# Mutating a nanobody against a plasmid stabilization protein

A glutamate projects from a helix of the target, a plasmid stabilization system protein from Pseudomonadota, among a mixture of charged and hydrophobic side chains. The binder facing it is a 124-residue nanobody. All structures and binding effects described here are computed, and only experiments could confirm them.

Target sequence: MPQVKISPRARTDLIRLYTFLAEKDERVAIKAIDTIEAAFIPLTHLPMIGRVVEESLRELAIDFGRSGYFALYDFDQDIDTVVILAIRHQRENDYK

Starting nanobody: QVKLEESGGGLVQAGGSLRLSCAASERTSGIRAMAWFRQAPGAEREFVAVISWLSEIAYYADSVKGRFTISRDNAKVTVYLQMNNLKREDTAVYFCAVNLGGISRFRAEDYDYWGQGTQVTVSS

Folding the sequences together gives this model.
Amino acid sequence: MPQVKISPRARTDLIRLYTFLAEKDERVAIKAIDTIEAAFIPLTHLPMIGRVVEESLRELAIDFGRSGYFALYDFDQDIDTVVILAIRHQRENDYK
Amino acid sequence: QVKLEESGGGLVQAGGSLRLSCAASERTSGIRAMAWFRQAPGAEREFVAVISWLSEIAYYADSVKGRFTISRDNAKVTVYLQMNNLKREDTAVYFCAVNLGGISRFRAEDYDYWGQGTQVTVSS
Repeated sequence: MPQVKISPRARTDLIRLYTFLAEKDERVAIKAIDTIEAAFIPLTHLPMIGRVVEESLRELAIDFGRSGYFALYDFDQDIDTVVILAIRHQRENDYK
Repeated sequence: QVKLEESGGGLVQAGGSLRLSCAASERTSGIRAMAWFRQAPGAEREFVAVISWLSEIAYYADSVKGRFTISRDNAKVTVYLQMNNLKREDTAVYFCAVNLGGISRFRAEDYDYWGQGTQVTVSS
């Protein structure tokens, strides 16, 4: 079964996204992080569910209430590993 | 079924430090978070700290912020609680807990598996 790992950039993204929400409501911020992390669990069984962006890069759409997030990930079939490369809110223009 | 085993408890003087460990074994896939709770005699279990397994983002009870640090080792499937500047009110049985699917993390009922607990006693 594929392992799922988070890159340093994706961890920084999670902190940024958490911090933005926590300024308004920490309970909502925690719930958003939980939702994002839970969305990665199916990748341990179905690493190909995200839409292809290019080559091995895929994008996972993650619903959260009336909004959502996108996670950019790479699936390396040779080592059976998914790496979450970046995470953004749907209203952000690009990954940071 | 996840098996949890705590260690590192003991007797320590006020102002001292302890490091607790909790190793998860058997069915460790799907862990979303691991947490520490504590229970003083005659009290309900209270939340101490939790770490999100994948992201390593940590949350703490107000009573321990700045004094306790939760961390994890993914390869060993082990969570740690570094407890500094211990106070008499920190005296309790400390329990490790695992969350596999829930969204909320701050209540005891949000956790699926529990360790047997390790005693921490802080003397004056």

Numbering runs sequentially along each chain and follows no antibody scheme. The glutamate is the target's E37, and the site around it is mostly helical, with V4 and I6 contributed by a strand. The nanobody reaches it through all three of its loops, CDR1, CDR2 and CDR3. Each variant is compared with the baseline, the best design so far.

## R32S, E56D and R105K

Together, R32S, E56D and R105K reduce predicted binding. In the baseline, CDR1 residue R32 hydrogen-bonds to the backbone of target D34 and rests against A38 and I41. E56 in CDR2 forms a salt bridge with target R11, while R105 in CDR3 pairs with target D34 and E37. Two mutations preserve charge, but all three shorten a side chain. The variant cannot be placed reliably, and no single mutation can be blamed.

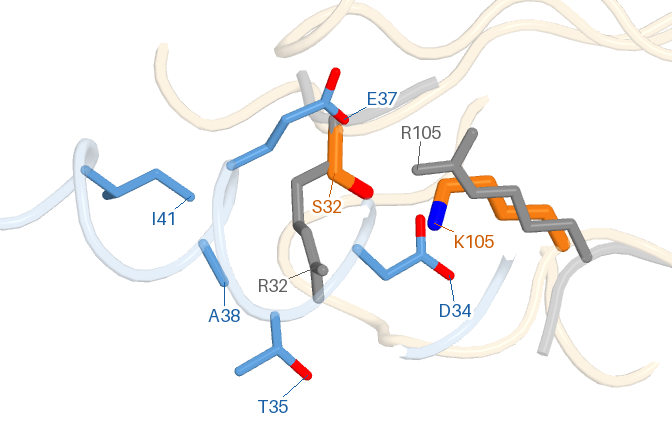
R105K and R32S, overlaid on the baseline pose near target D34, E37, A38 and I41, with old side chains gray, new ones orange and target residues blue. Each close-up shows one of several predicted models, with close polar atoms joined by dashes; the discussion ignores those that don't recur across predictions.

## F106L

With F106L, the nanobody is predicted to bind more tightly. The CDR3 phenylalanine lies against target I30, whereas leucine makes no consistent contact. Elsewhere, framework residue K65 gains a salt bridge with target E26. The smaller side chain may let the binder settle differently, although that link is an inference. F106L enters the baseline.

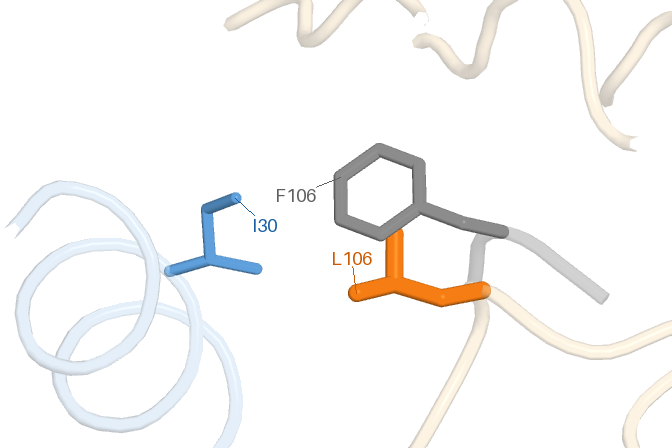
F106L beside target I30.

## L54I

L54I weakens predicted binding. This CDR2 leucine sits against K5 and I6 of the target's strand and F40 of a helix. Isoleucine is similarly hydrophobic but branches closer to the backbone, and it yields no dependable pose. Shape probably matters here as well as hydrophobicity, so leucine stays.

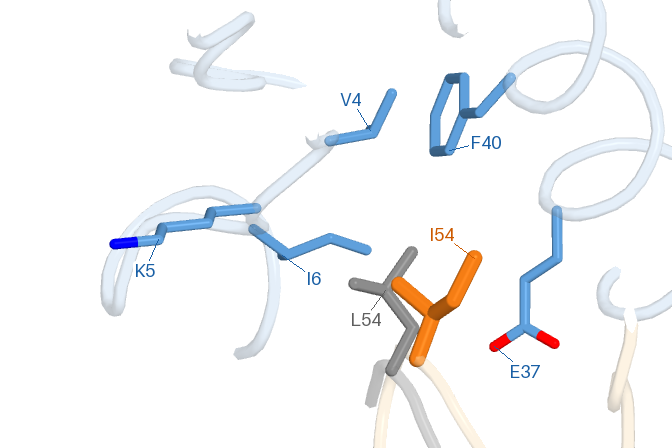
L54I with target V4, K5, I6, E37 and F40.

## E56Q

The E56Q variant is expected to be a weaker binder. Glutamine is about the size of glutamate but lacks the charge needed for a salt bridge with target R11. The binding mode becomes uncertain, suggesting that hydrogen-bonding ability alone is not enough here.

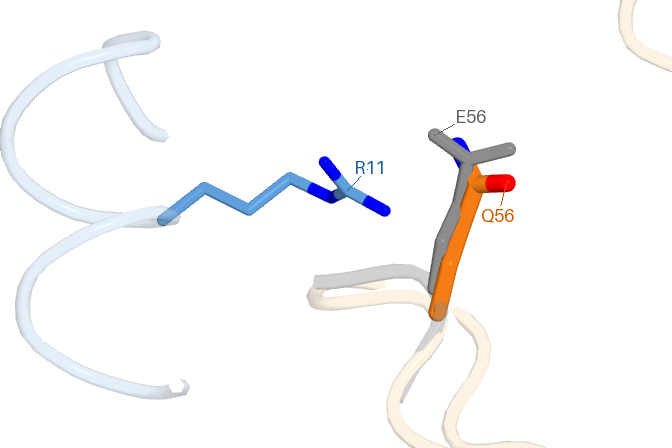
E56Q opposite target R11.

## S55R

Predicted binding is much weaker with S55R. The binder's S55, in CDR2, hydrogen-bonds to target R11 through backbone and also to target E37. Arginine could in principle pair with E37, yet no convincing complex emerges. A long side chain probably has too little room where the chains approach so closely.

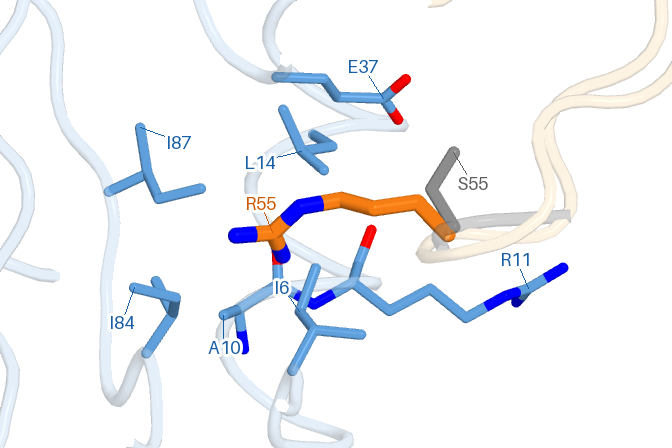
S55R, overlaid on the baseline pose among target I6, R11, L14 and E37.

## S55N

S55N also sharply reduces predicted binding. Asparagine is polar and only modestly larger than serine, but this variant has no reliable pose either. The hydrogen bonds to target R11 and E37 seem to depend on serine's compact geometry.

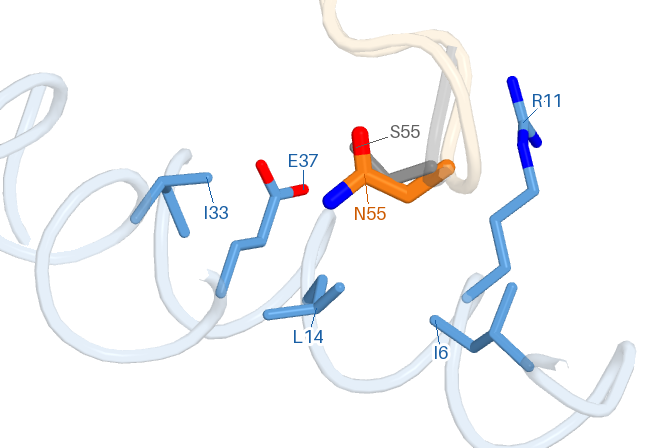
S55N, overlaid on the baseline pose near target R11, L14, I33 and E37.

## S52R

The nanobody carrying S52R is predicted to bind more weakly. S52 is another CDR2 serine that hydrogen-bonds to target E37, and replacing it leaves the pose unresolved. Arginine's bulk likely outweighs any benefit from its complementary charge, so the baseline keeps serine.

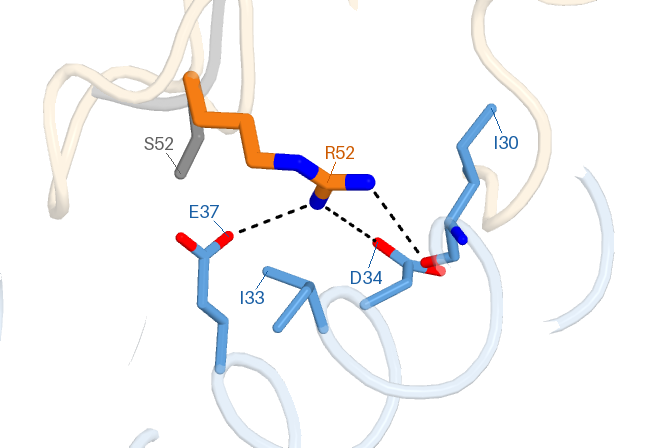
S52R with target I30, I33, D34 and E37.

## R32E, E56L and Y59R

Combining R32E, E56L and Y59R greatly reduces predicted binding, and no trustworthy pose remains. R32E brings negative charge toward the target's acidic D34 and E37. E56L removes the partner of target R11, and Y59R substitutes a charged group for the CDR2 ring lying against target I30. Each is a plausible liability, but their effects cannot be separated.

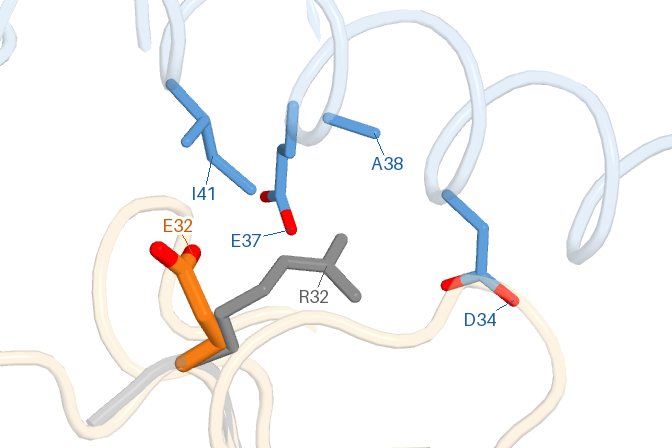
R32E, overlaid on the baseline pose near target D34, E37, A38 and I41.

## R32G, L54M and R105Y

A far weaker binder is expected from R32G, L54M and R105Y. Glycine has no side chain to lay against target A38 and I41, methionine changes the shape facing target I6 and F40, and tyrosine cannot form salt bridges with target D34 and E37. With no settled pose, it is unclear which change matters most.

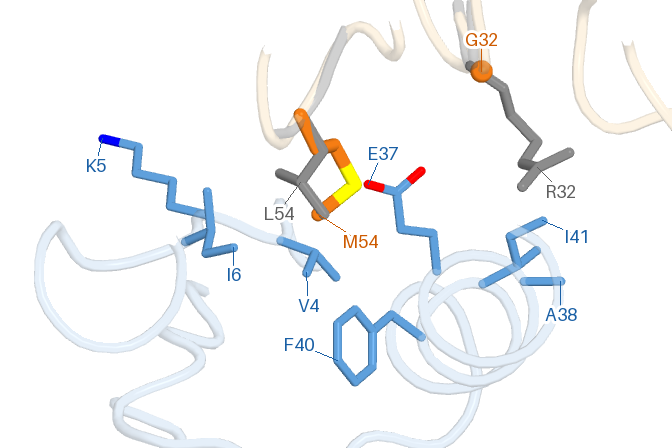
L54M and R32G, overlaid on the baseline pose near target I6, A38, F40 and I41.

## S55N, I57M and Y59W

The CDR2 mutations S55N, I57M and Y59W make predicted binding much weaker. In the baseline, I57 nestles against target L14 and I15, and Y59 against target I30. The variant cannot be positioned with confidence. Because S55N causes a large loss alone, this result says little about the other two mutations.

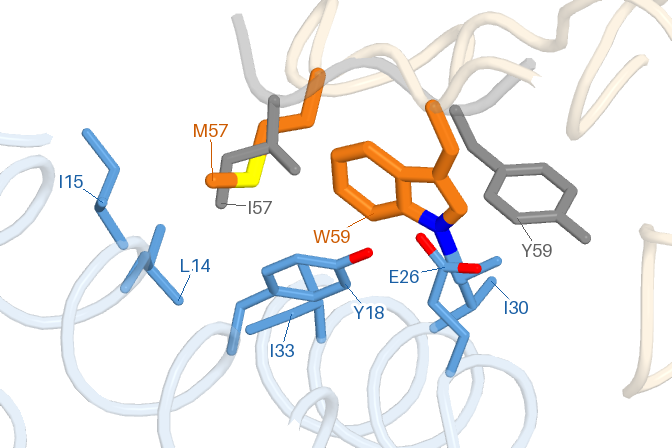
Y59W and I57M with target L14, I15, Y18 and I30.

## R32A, S55D and R105Y

With R32A, S55D and R105Y, predicted binding falls steeply and the pose is undetermined. Two arginines that contact the helix bearing target D34 are removed. Aspartate also replaces a serine hydrogen-bonded to target E37, where it could both crowd and repel the glutamate. This fits the other results at position 55 without isolating the cause.

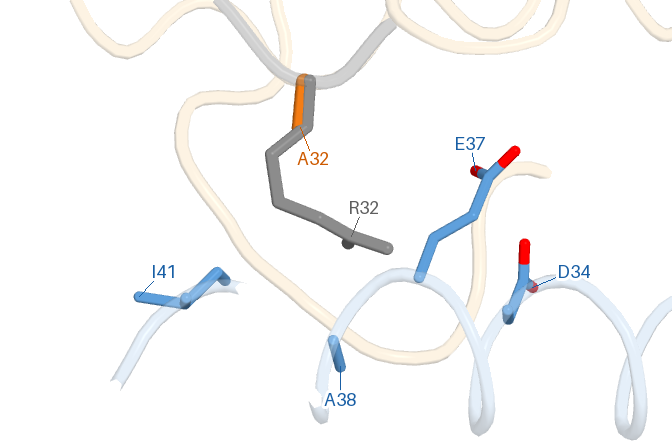
R32A, overlaid on the baseline pose near target D34, E37, A38 and I41.

## E56G

E56G reduces predicted binding and gives no dependable pose. Glycine removes the side chain that pairs with target R11 and may also loosen the loop. Its common feature with E56Q is the loss of negative charge, the simplest explanation for both results.

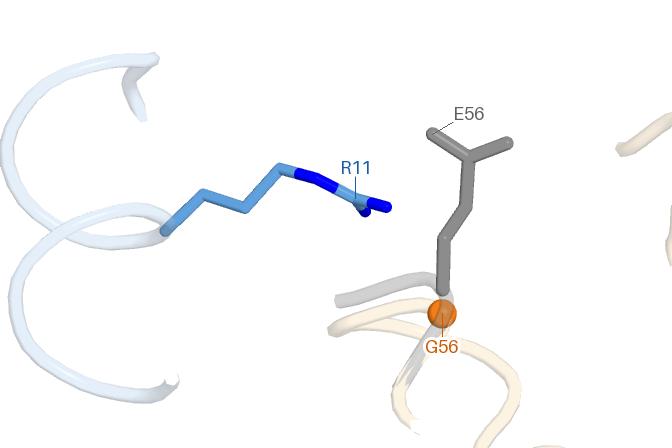
E56G opposite target R11.

## Y59N

Y59N leaves predicted binding essentially unchanged. Asparagine still touches target I30 and adds a hydrogen bond to target Y18, which the binder's I57 now also contacts. Meanwhile, binder R105 loses its salt bridge with target E37. These changes may offset each other. An aromatic ring appears dispensable here, but the baseline retains tyrosine.

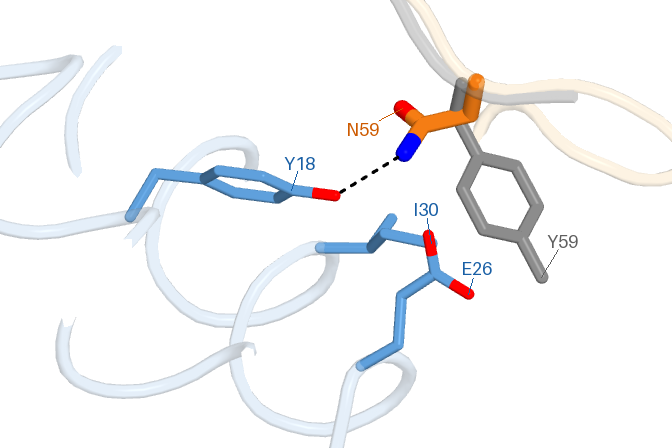
Y59N with target Y18, E26 and I30.

## I103T

Predicted binding is about the same with I103T. In the current baseline, this CDR3 isoleucine only grazes target D34, as does the smaller, polar threonine. Binder R32 gains a salt bridge with D34 without a net benefit, and the mutation is not kept.

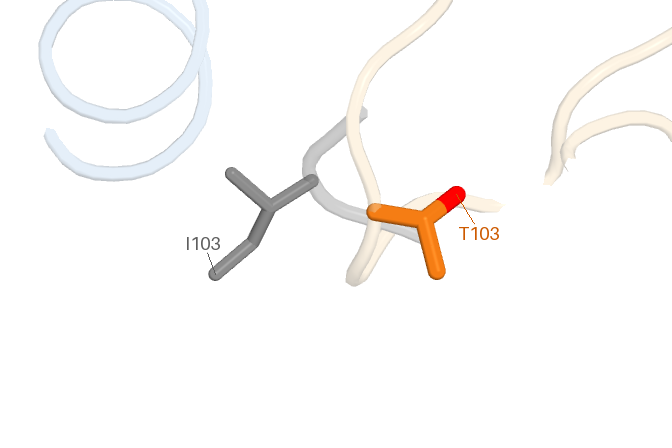
I103T, with the baseline overlaid on the variant's pose and no target residue near enough to be drawn.

## I103V

I103V likewise makes no appreciable difference to predicted binding. Valine is one carbon smaller than isoleucine and keeps the same glancing contact with target D34. In this pose, the position seems too peripheral for modest changes to matter. Isoleucine stays.

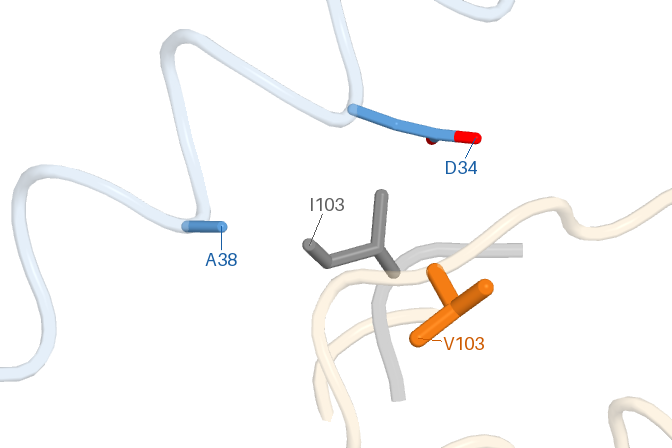
I103V near target D34 and A38.

## E56D, G101R and R105Q

The variant with E56D, G101R and R105Q is predicted to bind much more tightly. D56 preserves the salt bridge with target R11. In CDR3, R101 brushes target D34 where glycine had no steady contact. Q105 also just reaches D34, giving up arginine's salt bridges to target D34 and E37.

The new packing appears elsewhere: binder L54 against target E37, I57 against target Y18, and I103 against target I30. The binder may be seating more closely, though no one mutation can take the credit. E56D also appeared with R32S and R105K, where predicted binding fell, showing how hard it is to judge a mutation within a group. All three mutations join F106L in the baseline.

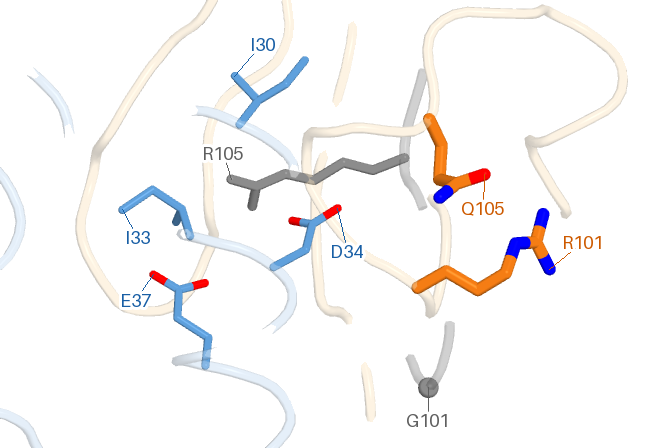
R105Q and G101R with target I30, I33, D34 and E37.

## I57E, I103R and S104I

Predicted binding is greatly reduced by I57E, I103R and S104I. Binder I57 now lies among target L14, I15, Y18 and I33, an unfavorable setting for a charge. I103 rests on target I30 and I33, while its CDR3 neighbor S104 contacts target I30 and K31. Both make backbone hydrogen bonds with target D34, and S104 also bonds to it through its hydroxyl. Charging two hydrophobic positions and removing that hydroxyl could each contribute, but the variant has no reliable pose to distinguish them.

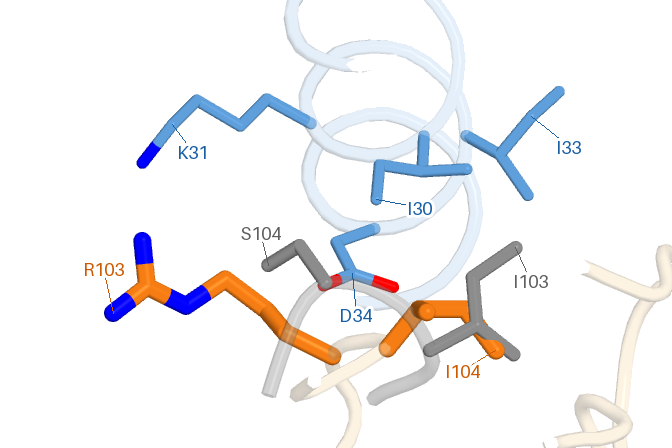
I103R and S104I, overlaid on the baseline pose near target I30, K31, I33 and D34.

## R101H

R101H leaves predicted binding effectively unchanged. Histidine, like arginine, makes only slight contact with target D34, so arginine's full positive charge seems unnecessary here. A close approach between the negative charges of framework D62 and target E26 disappears, with no clear gain. The baseline keeps R101.

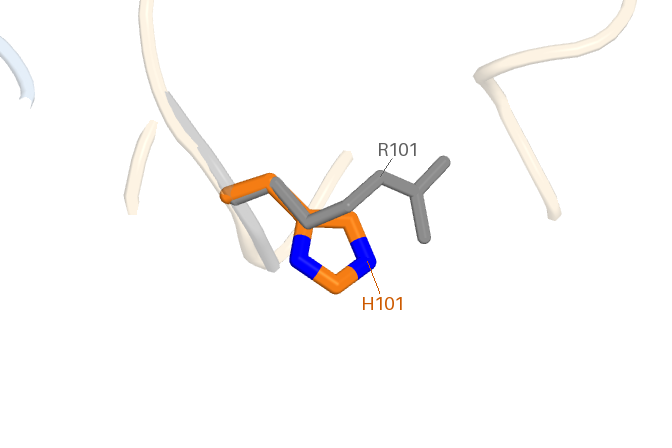
R101H, with no target residue near enough to be drawn.

## The resulting design

The best design carries E56D, G101R, R105Q and F106L. Its predicted binding is much stronger than the starting nanobody's, and its interface is modelled with confidence.

Final nanobody: QVKLEESGGGLVQAGGSLRLSCAASERTSGIRAMAWFRQAPGAEREFVAVISWLSDIAYYADSVKGRFTISRDNAKVTVYLQMNNLKREDTAVYFCAVNLRGISQLRAEDYDYWGQGTQVTVSS

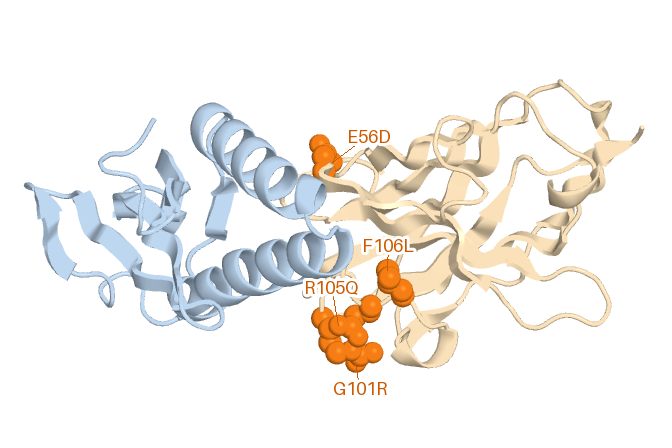
The whole final complex, with the target pale blue, the binder pale orange and side chains that differ from the start shown as orange spheres.

## What the predictions favor

The clearest preferences lie in CDR2. The predictions favor serines at binder positions 52 and 55 to hydrogen-bond with target E37, an acidic residue at 56 to pair with target R11, and leucine at 54 against target I6 and F40. They argue against enlarging either serine, neutralizing position 56 or replacing L54 with isoleucine.

Other parts of the modelled interface have less direct support. Binder I57 supplies a hydrophobic side chain to target L14, I15, Y18 and I33. R32 spans target D34, A38 and I41, and every variant replacing it loses predicted binding, though always alongside other mutations. Framework K65 pairs with target E26.

In the final CDR3, I103 covers target I30 and I33, S104 hydrogen-bonds to target D34, and leucine, preferred over phenylalanine at 106, now meets target R27 and I30. Charges at 57 and 103 and a bulky residue at 104 are best avoided, although they were tested only together. Position 59 tolerates asparagine in an earlier baseline, and 101 accepts histidine. Salt bridges from 105 are dispensable in the best design: around the target's acidic helix, close fit appears to count for more than added charge pairing.